User: The target is a copper chaperone from Bacteroidota.

Target sequence: MKSILILAALFATATATQAQIKNAETATVKVNGNCGMCETTIEKAGSKAKISKTDWNSETGMAVITFDAKKTSLDEVLKRIALSGYDNVNYTAPTAVYDKLHGCCKYDRVKSETAKPVDAPL

Starting nanobody, numbered sequentially along the chain: DVQLVESGGGLVQPGGSLRLSCAASGRTVSRYAMGWFRQAPGKEREFVVAINADGYTEDAVSLEGRFTISRDNAKNTVYLQINSLRPEDTAVYYCASQNLDYLVNIDRPSAWDYWGQGTLVTVSS

The predicted pose of the binder on its target:
């Protein structure tokens, strides 16, 4: 018996969210992170009931984000992920938030030519 | 002007393999999402496989991993490798590109901004 099959079944349950999101658009984008604790935080930050769902894969570093394009945007979801401490294709996290991540979650921050610091409201 | 030109289609036997090419001009294939679609007679265009600028690939789950995308940046060309060909793979195969470096709505033809003319693959019997 292979434990891999059990993990595949768990991933199948994570894909049910598309039926709950109206006007759905889907994007697959890079989100930096290392481990299962990163996955929980990233997915929580990128998911909002009936509005967006984020499924992040720690092995590829890719997040599949589904969102209601009439209520939000990919950009808004990525900002929430960055504010939770996780650099992504469009935004870099505030360093103070990154510094407070758990040790296994302190991914190596790779310079990005296209990502910009997430703006903090004043 | 972006142009995508497919080649490599033809008649093949069931169980065979084929590699299609998509030569691009007016766009650097390593900077944009690239993909393959197909259209069987009387059917809608259907997503096959895509690659983002970073080299991450996604394929249609229904195709069971028989379709692989790759690219040659020096030749500005994207490839589709088709293995274990079946009669239901008979279709016109289209190369396409999105205006983005990541993948968005890849299963929807309307999300793809540029298209090639297509190349016909016929699997006998």

Expert: The structures and binding changes come from a model's prediction of each variant's interface, not from measurement.

User: What does N52V do in the binder's CDR2?

Expert: Predicted binding is reduced. N52 only grazes the target's M62, and the valine variant cannot be placed reliably on the target, so the contacts leave the loss unexplained. The starting design remains the parent, the best design so far.

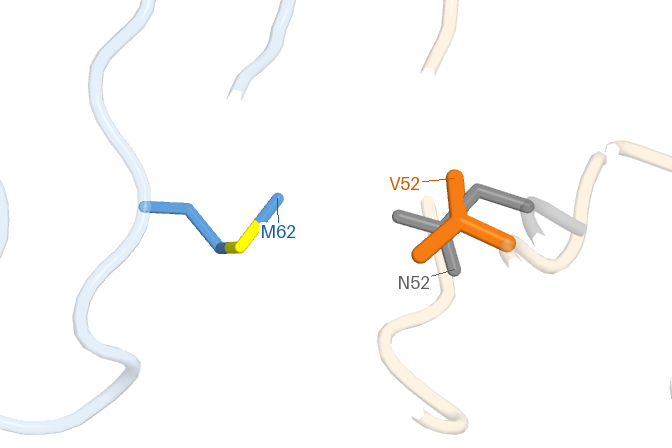
N52V beside target M62, with the old side chain in gray, the new one in orange and the target in blue. These views use one predicted model apiece and draw its polar contacts as dashes; the description keeps to bonds found in a majority of the models.

User: What about Y102W, in CDR3?

Expert: This mutation greatly reduces predicted binding. Y102 rests against the target's hydrophobic V29 and L74, whereas tryptophan yields no dependable model of the complex. Its larger double ring may not fit that surface, and Y102 stays.

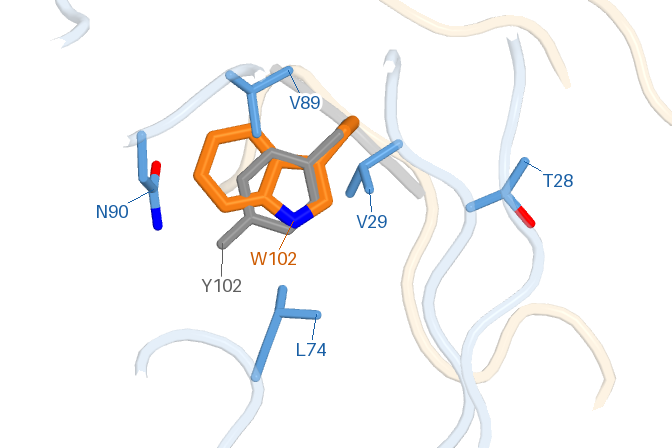
Y102W with target T28, V29, L74, V89 and N90.

User: How does V104Y fare in the same loop?

Expert: Predicted binding is improved. Valine hardly reaches target T26 and A27, while tyrosine lies against E25 and A27 and hydrogen bonds to E25. The larger side chain probably fills space that valine leaves empty. This variant becomes the parent.

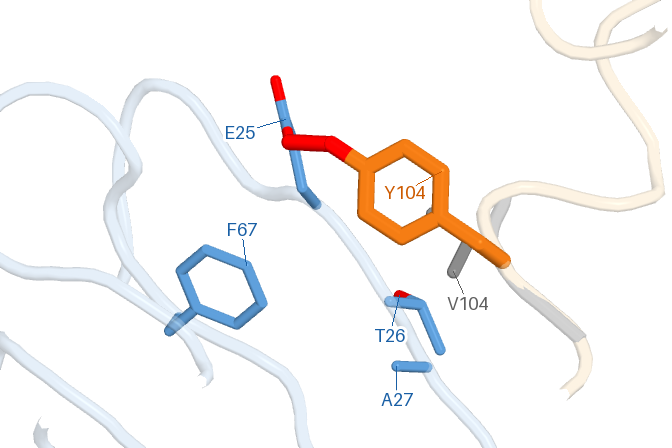
V104Y with target E25, T26, A27 and F67.

User: And N52W on that parent?

Expert: Predicted binding is sharply reduced, so N52 is kept. Asparagine just brushes target M62, and with tryptophan the binding arrangement is uncertain. Since valine also does poorly, this position may prefer a small polar residue, perhaps to shape CDR2.

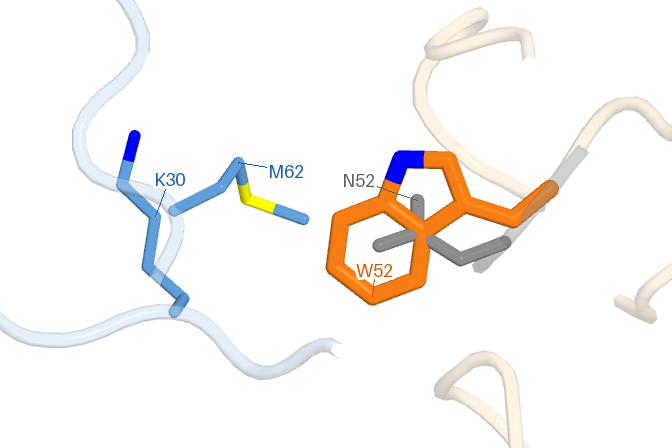
N52W near target K30 and M62.

User: What happens with L103F in CDR3?

Expert: It improves predicted binding and is carried forward. Both residues form a backbone-to-backbone hydrogen bond with target T28, but phenylalanine also presses against that threonine. Elsewhere, binder D54 gains contact with target M62, while binder E58 loses its hydrogen bond to T28 and binder Y102 loses contact with target A27. The added packing plausibly outweighs those losses.

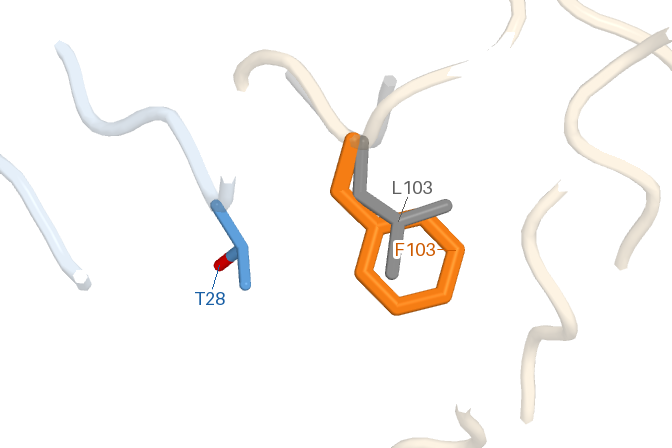
L103F beside target T28.

User: What is the effect of D101P, also in CDR3?

Expert: Predicted binding is improved, and P101 joins the parent. Neither residue touches the target consistently, so contacts do not account for the gain. Proline restricts the backbone and might hold the following residues in their binding shape.

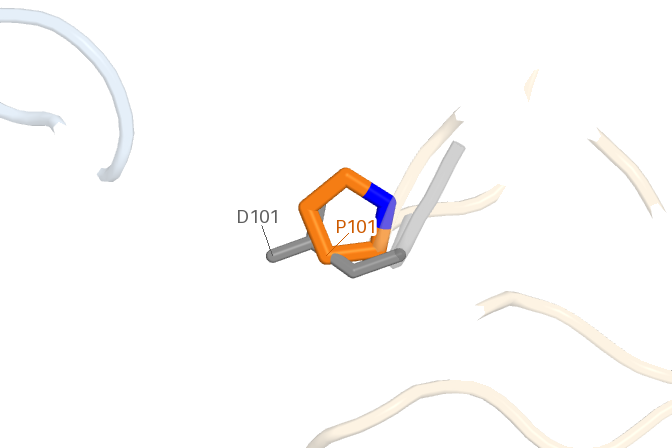
D101P, with no target residue close enough to be drawn.

User: How about D54E in CDR2?

Expert: Predicted binding is essentially unchanged. Aspartate sits against target M62, and the longer glutamate also reaches K30. Despite the opposite charges, no salt bridge to that lysine appears, and the extra contact brings no clear benefit. The parent keeps D54.

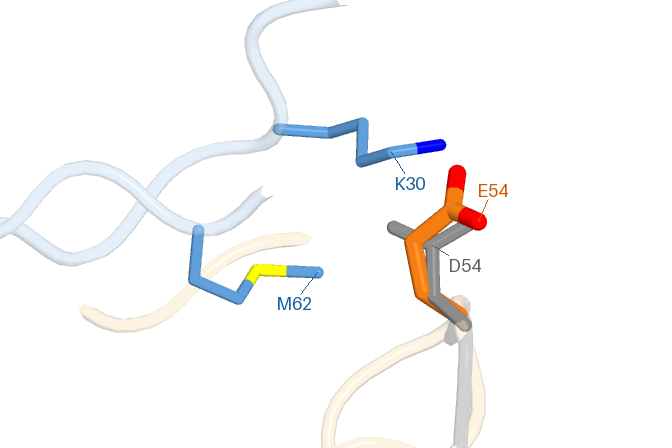
D54E with target K30 and M62.

User: What does Y104H do?

Expert: It reduces predicted binding substantially. In the current parent, Y104 hydrogen bonds to target E25 and nestles against E25, F67 and L74. Histidine preserves the hydrogen bond but loses the packing, which suggests that its smaller, more polar ring covers this hydrophobic patch poorly. Y104 is retained.

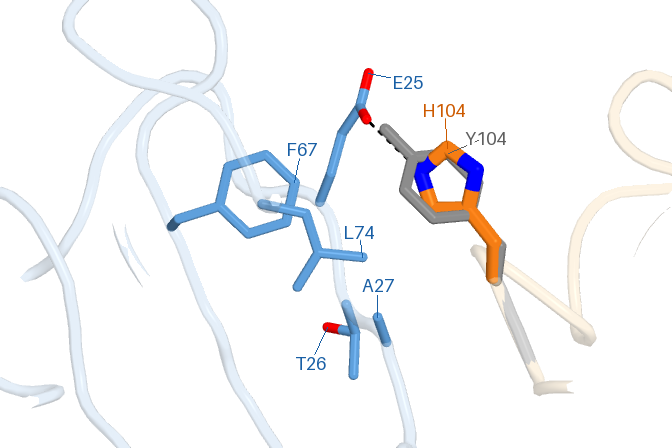
Y104H with target E25, T26, A27, F67 and L74.

User: And L100R, in CDR3?

Expert: There is little change in predicted binding, and L100 stays. Neither leucine nor arginine makes a lasting contact with the target, which may be why swapping a hydrophobic side chain for a charged one is tolerated.

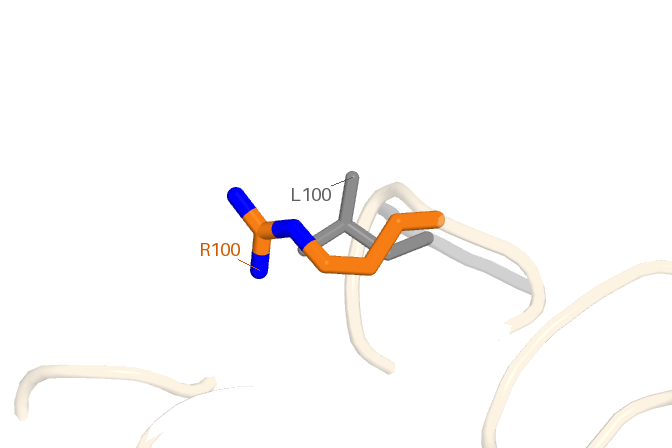
L100R, with no target residue near enough to show.

User: How does F103Y compare with the parent?

Expert: Predicted binding is reduced. Tyrosine keeps both the backbone hydrogen bond and the packing with target T28, so the contacts offer no explanation. One possibility is that the added hydroxyl sheds water without finding a partner. F103 remains.

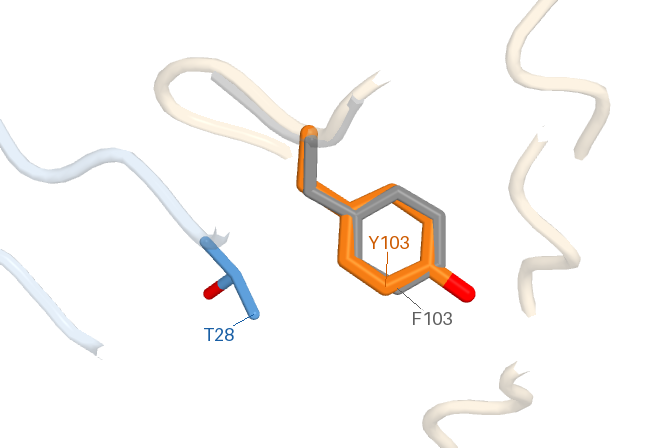
F103Y beside target T28, with the old binder laid onto the new pose.

User: What comes of Y102L?

Expert: A large reduction in predicted binding follows. The parent's Y102 spans target V29, L74 and V89, while leucine touches the valines but misses L74 on the helix. Hydrophobic character alone seems insufficient, and given the tryptophan result, tyrosine's particular reach and shape probably matter. The parent keeps it.

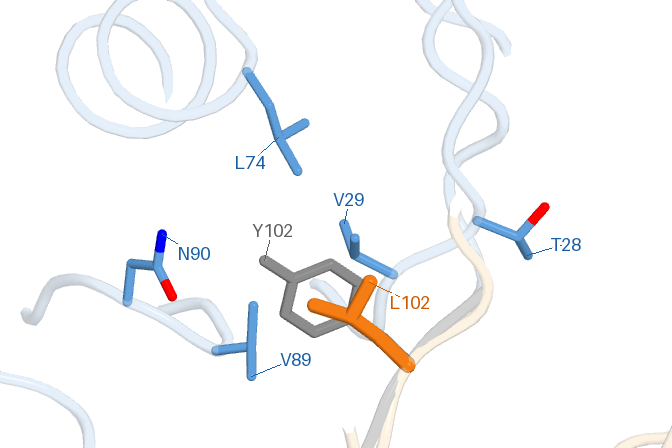
Y102L with target T28, V29, L74, V89 and N90.

User: What about N105R, further along CDR3?

Expert: Predicted binding is reduced, so N105 stays. Arginine retains the contact with target E25 and the backbone-to-backbone hydrogen bond with T26, but loses the bond that asparagine's side chain makes to the T26 backbone. Binder Y104 also loses contact with target F67, and binder R108 loses its hydrogen bond to target A24. The short amide appears to suit this strand, where a long side chain may unsettle its neighbors.

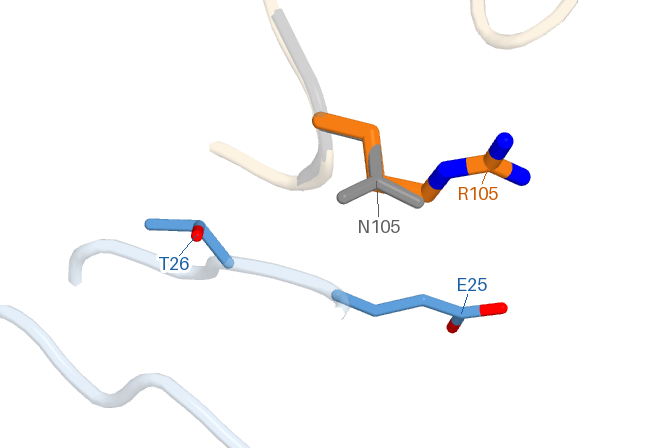
N105R with target E25 and T26.

User: How does Y104L turn out?

Expert: It leaves predicted binding about the same. Leucine gives up tyrosine's hydrogen bond to target E25 and its packing with E25 and L74, but holds on to F67 and picks up A27. Set beside the histidine variant, this suggests that hydrophobic packing counts for more here than the hydrogen bond. With no clear gain, Y104 remains.

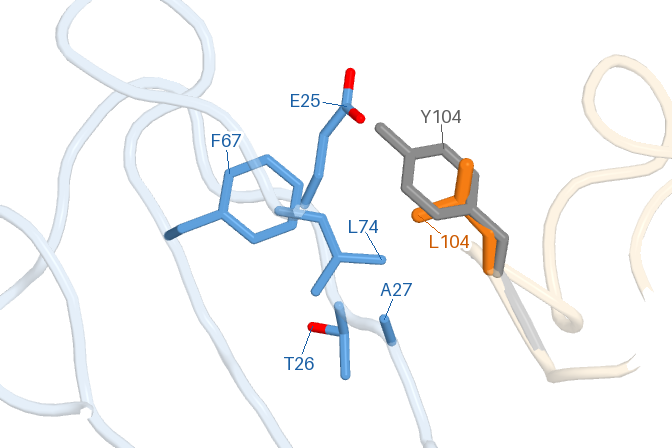
Y104L with target E25, T26, A27, F67 and L74.

User: What does R31K do in CDR1?

Expert: Predicted binding is effectively unchanged. R31 forms a salt bridge with E113 in a target loop, whereas lysine keeps the positive charge but finds no stable partner. That bridge therefore seems to contribute little. The parent still carries R31.

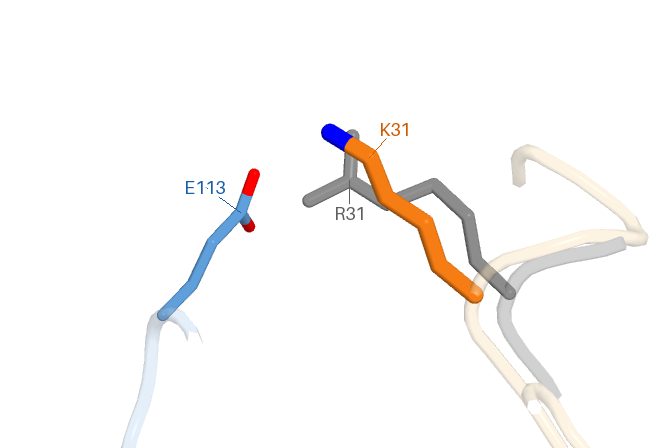
R31K near target E113.

User: And Y104G?

Expert: Predicted binding is greatly reduced, and the mutation is dropped. Glycine removes the side chain that meets target E25, F67 and L74, and the variant has no trustworthy placement. Lost packing is a likely cause, perhaps along with a more flexible CDR3.

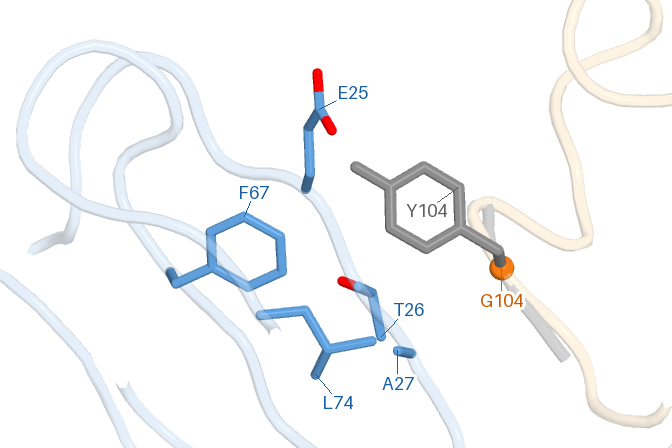
Y104G laid onto the parent's pose, with target E25, T26, A27, F67 and L74.

User: What happens with R108T in CDR3?

Expert: This variant shows reduced predicted binding. Arginine hydrogen bonds to the backbone of target A24, while threonine makes no persistent contact, presumably because it is too short to bridge the gap. R108 is kept.

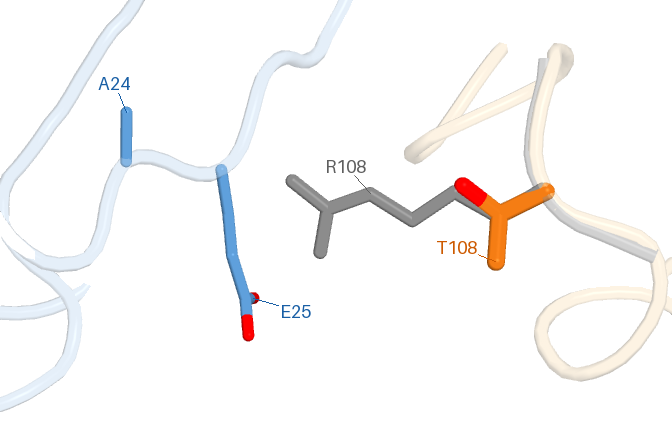
R108T with target A24 and E25.

User: How does Y102P fare?

Expert: Predicted binding is severely reduced, so Y102 stays. Tyrosine covers target V29, L74 and V89, and with proline the model settles on no reliable complex. Proline lacks tyrosine's reach and may also distort the backbone just where binder F103 pairs with the target strand.

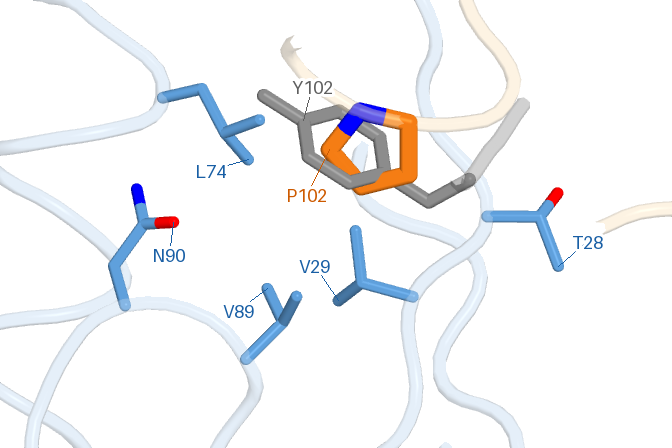
Y102P with target T28, V29, L74, V89 and N90.

User: What about F103N?

Expert: It reduces predicted binding by a wide margin. The backbone hydrogen bond to target T28 survives, but phenylalanine's packing is gone and the binder shifts on the target. Binder E58 now touches and hydrogen bonds to T28, and binder Y102 meets target A27, yet these gains apparently cannot replace the nonpolar ring. F103 is retained.

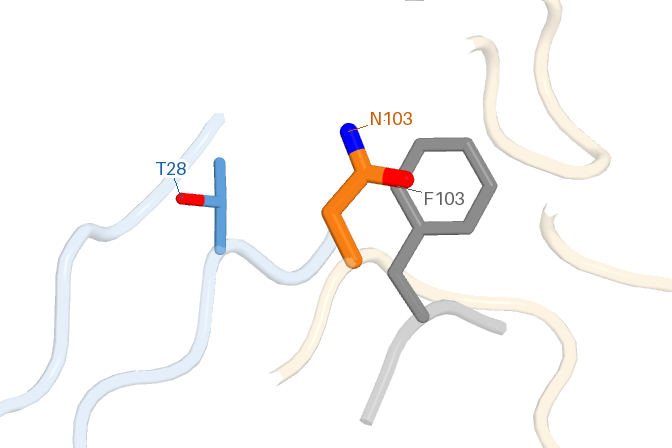
F103N beside target T28.

User: Which design is best overall?

Expert: The one combining V104Y, L103F and D101P. Its predicted binding is greatly improved over the start, and its interface is modelled with confidence.

Its sequence is: DVQLVESGGGLVQPGGSLRLSCAASGRTVSRYAMGWFRQAPGKEREFVVAINADGYTEDAVSLEGRFTISRDNAKNTVYLQINSLRPEDTAVYYCASQNLPYFYNIDRPSAWDYWGQGTLVTVSS

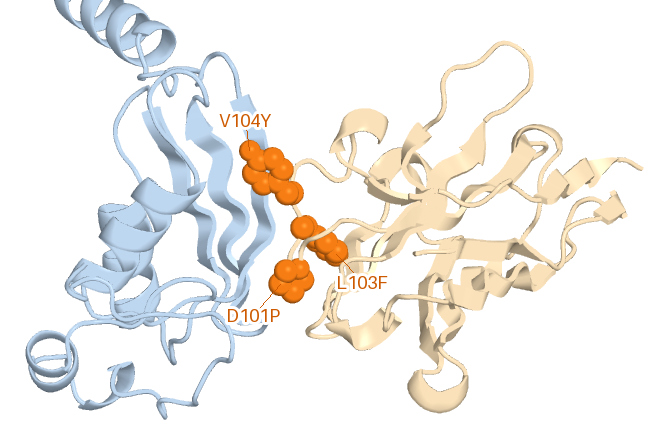
The whole final complex, with the target in pale blue, the binder in pale orange and the side chains that differ from the start as orange spheres.

User: What does this target want from a binder?

Expert: The predictions favor a CDR3 that pairs with the target strand running from A24 to K30 and covers the hydrophobic surface beside it. Binder position 102 does best with tyrosine, which spans target V29, L74 and V89. Position 103 favors phenylalanine, adding packing to its backbone bond with target T28. Position 104 needs a sizeable side chain with a hydrophobic surface, such as tyrosine or leucine, that reaches target F67. Binder N105 and R108 supply hydrogen bonds to the target backbone at T26 and A24, and proline is favored at 101, possibly for loop shape.

In the binder's CDR2, D54 rests on target M62, and Y56 lies against T28, T60 and M62, though no variant tests its importance. Binder positions 31, 54 and 100 tolerate the substitutions tried.

The predictions argue against valine or tryptophan at 52, against tryptophan, leucine or proline at 102, and against added polarity at 103. They also disfavor histidine or glycine at 104, and replacements at 105 or 108 that give up hydrogen bonds to the target's backbone.